Engineer: A phenylalanine flanked by glycines sits on a loop at this site on thymidylate kinase from saccharomyceta. The binder is a nanobody, numbered sequentially along its chain.

Target: MTGTSPDLPRGHLIVFEGLDRSGKSTQCARLAHYLQSLGLKVHAHRFPDRSTAIGQMINSYLSGSSSQEDHAIHLLFSANRWEAADCIRELINSGTTVLIDRYYYSGCVYSAAKQNPTMDLAWCRHMEVGLPRPDLCLFLDVSAEDAAKRGGFGTERYEKQEMQDRVRELFAEMQTHQDEKEDIVRIDAGGPMEEVEQMIKETVQEKLRTKSQLGPLRSIRPW

Starting nanobody: DVQLVESGGGLVQPGGSLRLSCAASGFTDNILDMGWFRQAPGKEREFIGAILWYPGIRFYAVSVKGRFTISRDNSKNTLYLQMNSLRPEDTAVYYCAAEAESVYSNSPIDDYWGQGTLVTVSS

Analyst: All the structures and binding outcomes here are computed rather than measured. Each trial is compared with the baseline, the best design so far.

Engineer: The first trial is L32->E, in the nanobody's CDR1. What does the leucine touch?

Analyst: That is unknown, because the starting design has no reliable placement on the target. The change is predicted to improve binding and becomes the baseline. E32 only grazes target S25 and R46, so its contacts do not explain the gain.

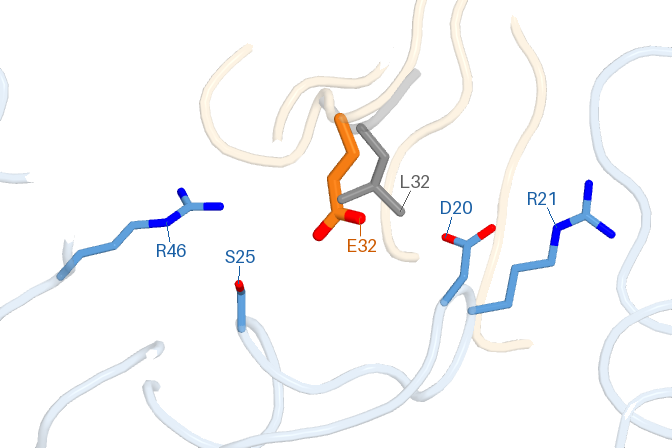
L32->E near target D20, R21, S25 and R46, with the old side chain gray, the new one orange and target residues blue. The close-ups each come from a single predicted structure, whose polar contacts are dashed; some don't hold up in repeat predictions, and the text doesn't count them.

Engineer: What about P55->G in CDR2 together with N106->Y in CDR3?

Analyst: P55 rests against target Y110 and M163. N106 lies against target P192 and hydrogen-bonds to E194 and the M193 backbone. Predicted affinity is far lower, with no dependable pose. Glycine may loosen CDR2 and tyrosine may disrupt those hydrogen bonds, but their effects cannot be separated.

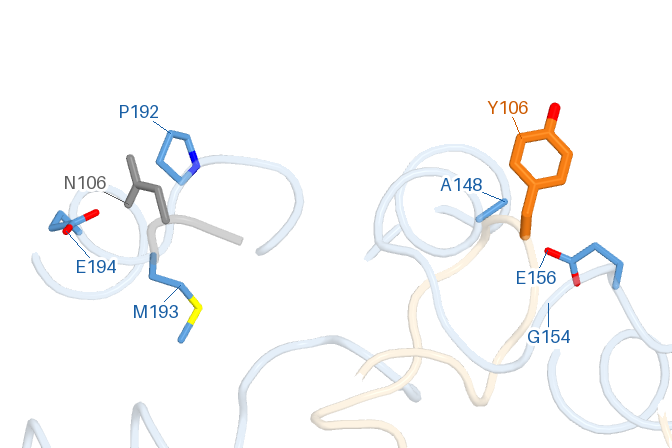
N106->Y laid onto the baseline pose, near target P192, M193 and E194.

Engineer: And P55->V alone, at that contact with target Y110 and M163?

Analyst: It ranks lower, and its placement is uncertain. Valine is also nonpolar, so proline's ring shape or its restraint on the backbone probably matters.

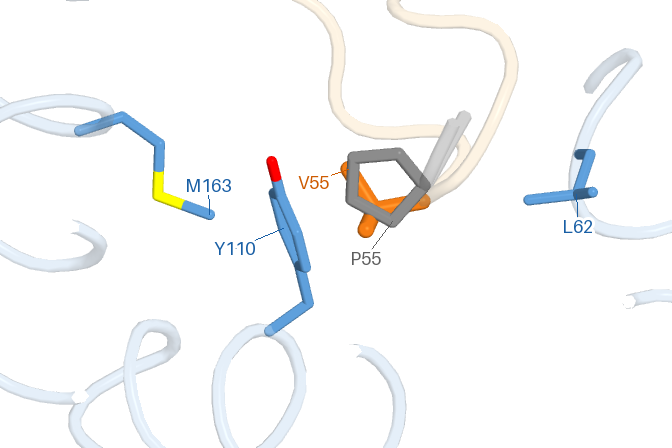
P55->V beside target L62, Y110 and M163.

Engineer: What does F59->D do in CDR2?

Analyst: F59 lies against E159 and K160 on a target helix. The variant is predicted to bind more weakly and has no clear pose. A ring can cover the hydrocarbon stems of those charged residues, whereas aspartate probably covers little and may repel E159.

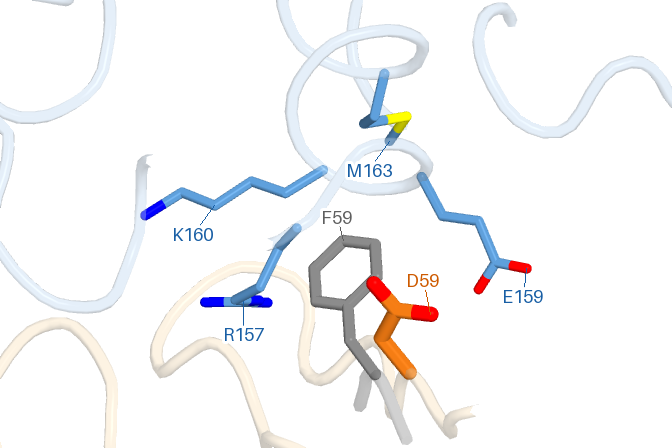
F59->D with target R157, E159, K160 and M163.

Engineer: How does P108->Q fare in CDR3?

Analyst: P108 nestles against target R150 and M193. The change is predicted to impair binding. No new contacts can be assigned, but a polar amide plausibly suits methionine and the arginine stem less than a compact nonpolar ring does.

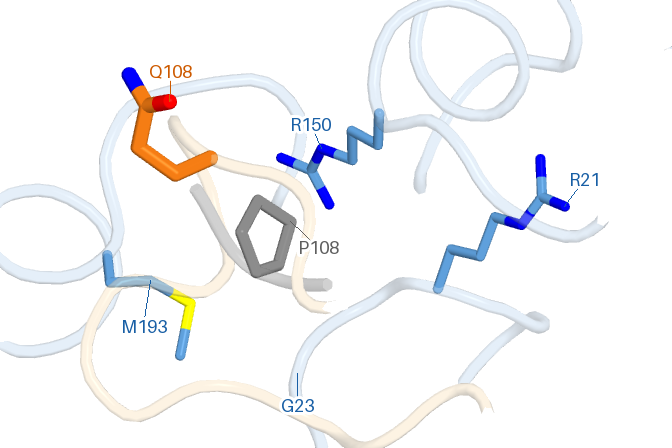
P108->Q laid onto the baseline pose, near target R21, G23, R150 and M193.

Engineer: What if N106->V is the only change?

Analyst: N106 has those hydrogen bonds to target M193 and E194, and with valine the design is expected to be a weaker binder. Its pose is unresolved. Valine's side chain cannot hydrogen-bond, which may be the cost.

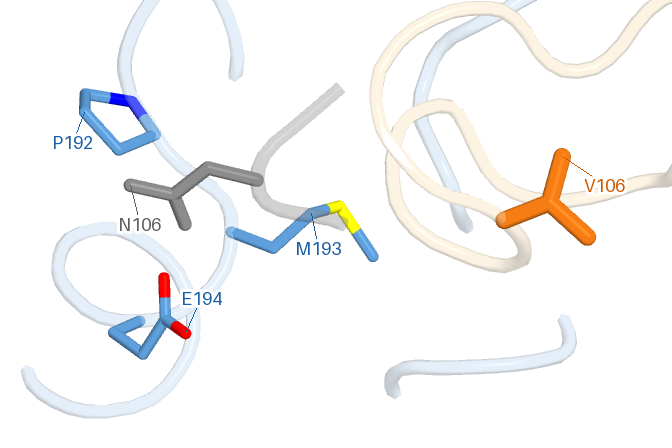
N106->V laid onto the baseline pose, beside target P192, M193 and E194.

Engineer: Next come E32->Y and I109->D together.

Analyst: E32 skims target S25 and R46, while I109 in CDR3 leans on target R21. The pair ranks lower, without a trustworthy pose. Aspartate might pair with arginine in principle, but it gives up isoleucine's nonpolar surface. Either change could be responsible.

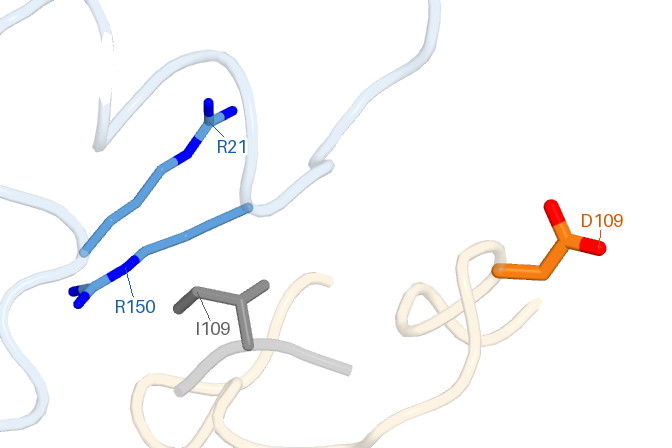
I109->D laid onto the baseline pose, near target R21 and R150.

Engineer: What happens with E99->S in CDR3?

Analyst: E99 forms a salt bridge with target R21, lies against G152 and the loop phenylalanine, F153, and hydrogen-bonds to the F153 backbone. The variant is predicted to bind far more weakly and cannot be placed reliably. Serine is uncharged and probably too short to link the arginine with that loop.

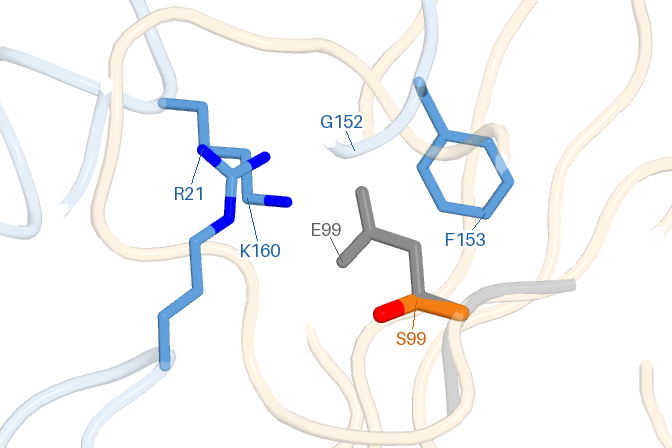
E99->S laid onto the baseline pose, among target R21, G152, F153 and K160.

Engineer: And P108->V with D111->I, both in CDR3?

Analyst: P108 contacts target R150 and M193, and D111 touches target G152 and hydrogen-bonds to its backbone. Predicted affinity is higher, so both changes enter the baseline. V108 keeps proline's partners, and I111 rests on G152 without the hydrogen bond. Elsewhere, binder A50 meets target F153, and binder N74 hydrogen-bonds to target S63. Better nonpolar fit is plausible, though neither change can take the credit alone.

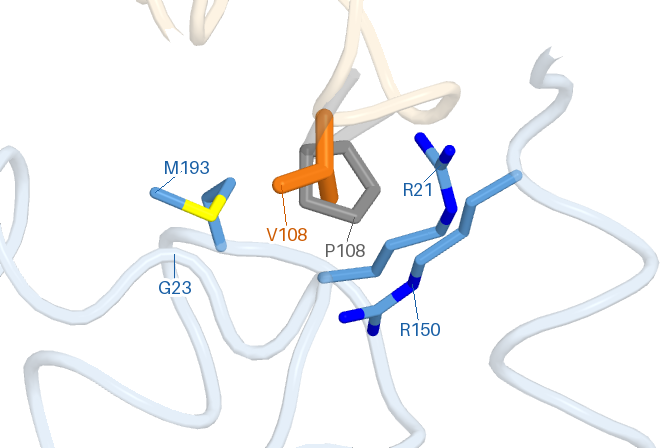
P108->V with target R21, G23, R150 and M193.

Engineer: From there, what does I111->L do to the contact with target G152?

Analyst: Predicted affinity is about the same, and the baseline keeps I111. Leucine lies against target F153 instead, which suggests that this loop accommodates either nonpolar shape.

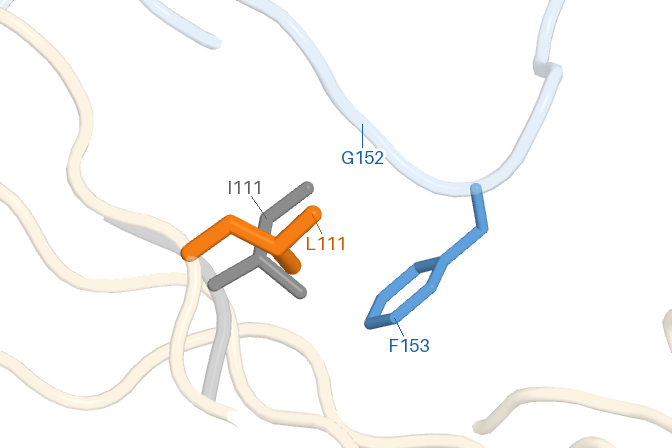
I111->L beside target G152 and F153.

Engineer: What about Y54->D in CDR2?

Analyst: Y54 sits among target P48, F77, R102, S106 and Y110. The change is predicted to impair binding severely, leaving no credible pose. A small charged group probably cannot fill this partly aromatic pocket, and it is costly to remove from water.

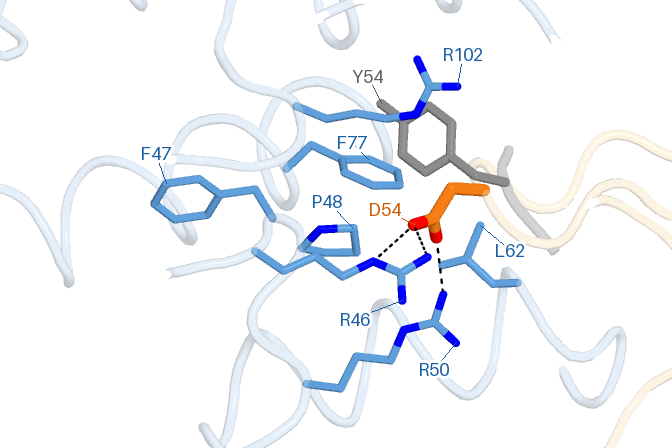
Y54->D with target R46, P48, R50, F77 and R102.

Engineer: How does D33->T fare in CDR1?

Analyst: D33 makes a salt bridge with target K160 but lies near the like charge of target D20. The variant ranks about level, so D33 stays. T33 hydrogen-bonds to K160 and touches target F153. Binder A50, I51 and W53 lose their respective contacts with target F153, S63 and R46, and binder E32 now lies near D20. The gains and losses may cancel.

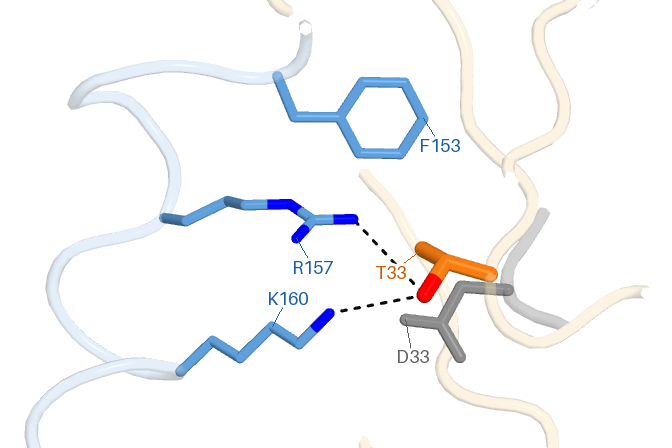
D33->T near target F153, R157 and K160.

Engineer: And D33->E, at the same spot by target D20 and K160?

Analyst: This design is predicted to bind far more tightly and becomes the baseline. E33 forms salt bridges with target R157 and K160 and lies against F153. The extra methylene probably carries the charge away from D20 and within reach of both basic residues. Binder F47 also gains contact with R157, while binder W53 loses target R46.

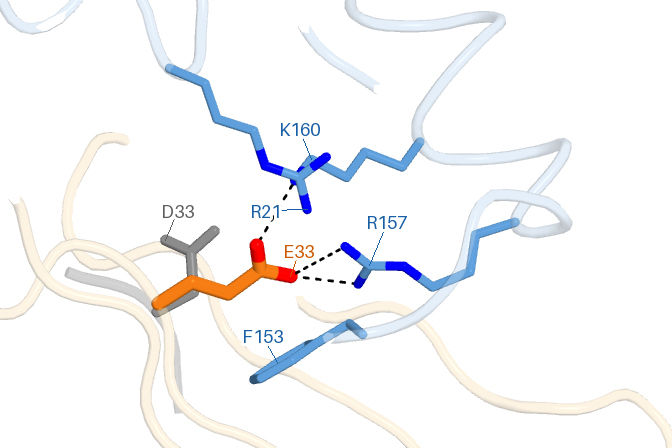
D33->E among target R21, F153, R157 and K160.

Engineer: What does V108->Q do, where valine meets target R150 and M193?

Analyst: It ranks far lower. Q108 only brushes target K149 and R150. Binder Y54 loses its contact with target F77, binder E101 no longer rests on target S25, and binder E32 and E33 sit near the negative charge of target D20. Glutamine again seems a poor fit, perhaps enough to shift the wider interface.

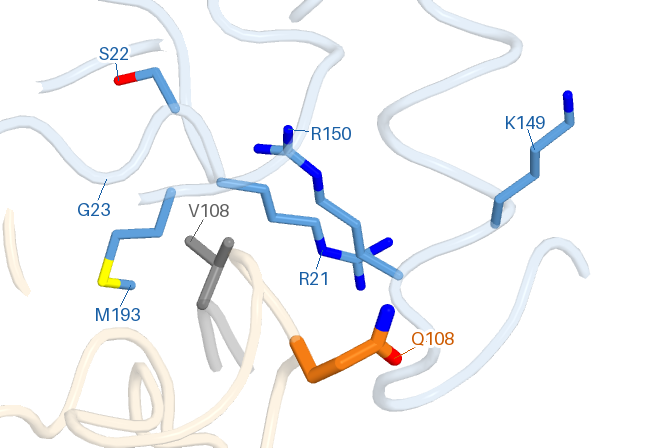
V108->Q with target R21, K149, R150 and M193.

Engineer: And V108->A, against those same partners?

Analyst: It is expected to be a much weaker binder. Alanine scarcely reaches target R150 and M193, and binder E32 again lies near target D20. Being nonpolar is apparently not enough without the bulk to fill the space.

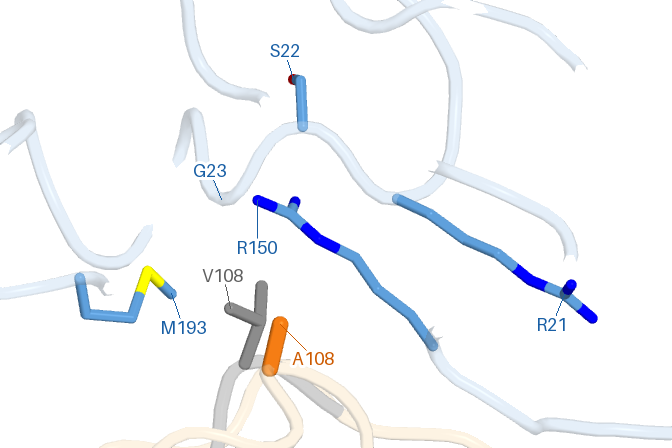
V108->A with target R21, G23, R150 and M193.

Engineer: What about G35->S in CDR1 combined with Y54->D?

Analyst: G35 lightly touches target F153, and Y54 occupies the pocket by target F77 and Y110. Predicted affinity is far lower. S35 grazes target R157, D54 forms salt bridges with target R46 and R50, and binder E33 and A50 lose contact with F153. Given the earlier result for Y54->D alone, the salt bridges probably cannot replace the ring's packing. The serine's share is unclear.

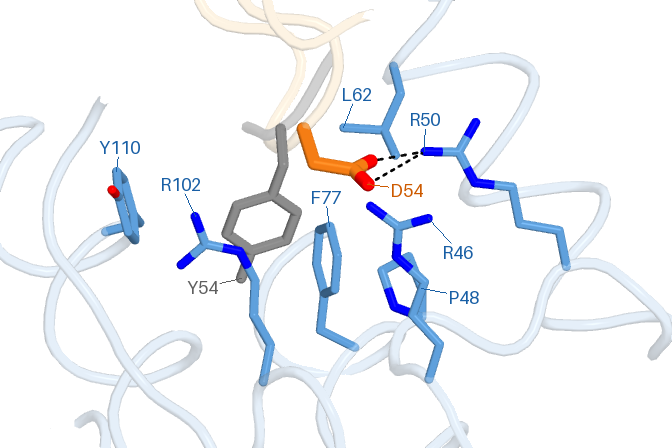
Y54->D among target R46, P48, R50, F77, R102 and Y110.

Engineer: Which design is best overall?

Analyst: The one carrying L32->E, D33->E, P108->V and D111->I. It ranks far higher than the start, and its interface is predicted with confidence.

Final nanobody: DVQLVESGGGLVQPGGSLRLSCAASGFTDNIEEMGWFRQAPGKEREFIGAILWYPGIRFYAVSVKGRFTISRDNSKNTLYLQMNSLRPEDTAVYYCAAEAESVYSNSVIDIYWGQGTLVTVSS

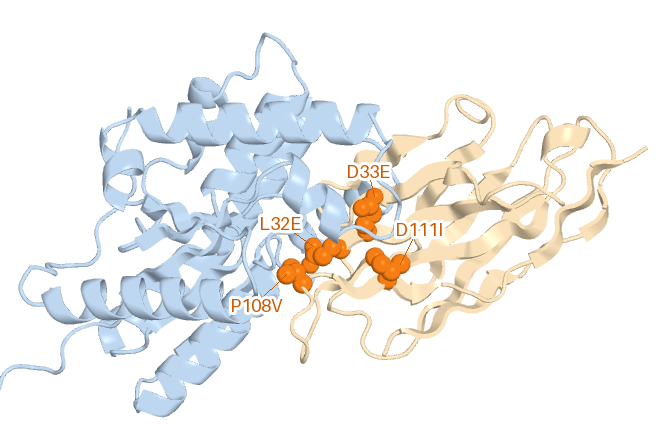
The whole final complex, with the target pale blue, the binder pale orange and side chains that differ from the start as orange spheres.

Engineer: So what does this target want from a binder?

Analyst: The predictions favor long acidic side chains around target F153, with binder E33 reaching target R157 and K160 and binder E99 reaching target R21. They also favor glutamate over leucine at binder position 32, for unclear reasons. Binder E101 hydrogen-bonds to the target backbone from K24 to T26, though no trial tests it.

For packing, they favor aromatic rings at binder positions 54 and 59, proline at 55, and a compact nonpolar residue of valine's size at 108. Position 106 does better with hydrogen-bonding asparagine than with valine, and 111 accepts isoleucine or leucine.

They argue against shortening binder E99 to serine, putting glutamine or alanine at 108, or trading either ring for aspartate. Although the site is rich in basic residues, an added acid does not appear to make up for lost packing.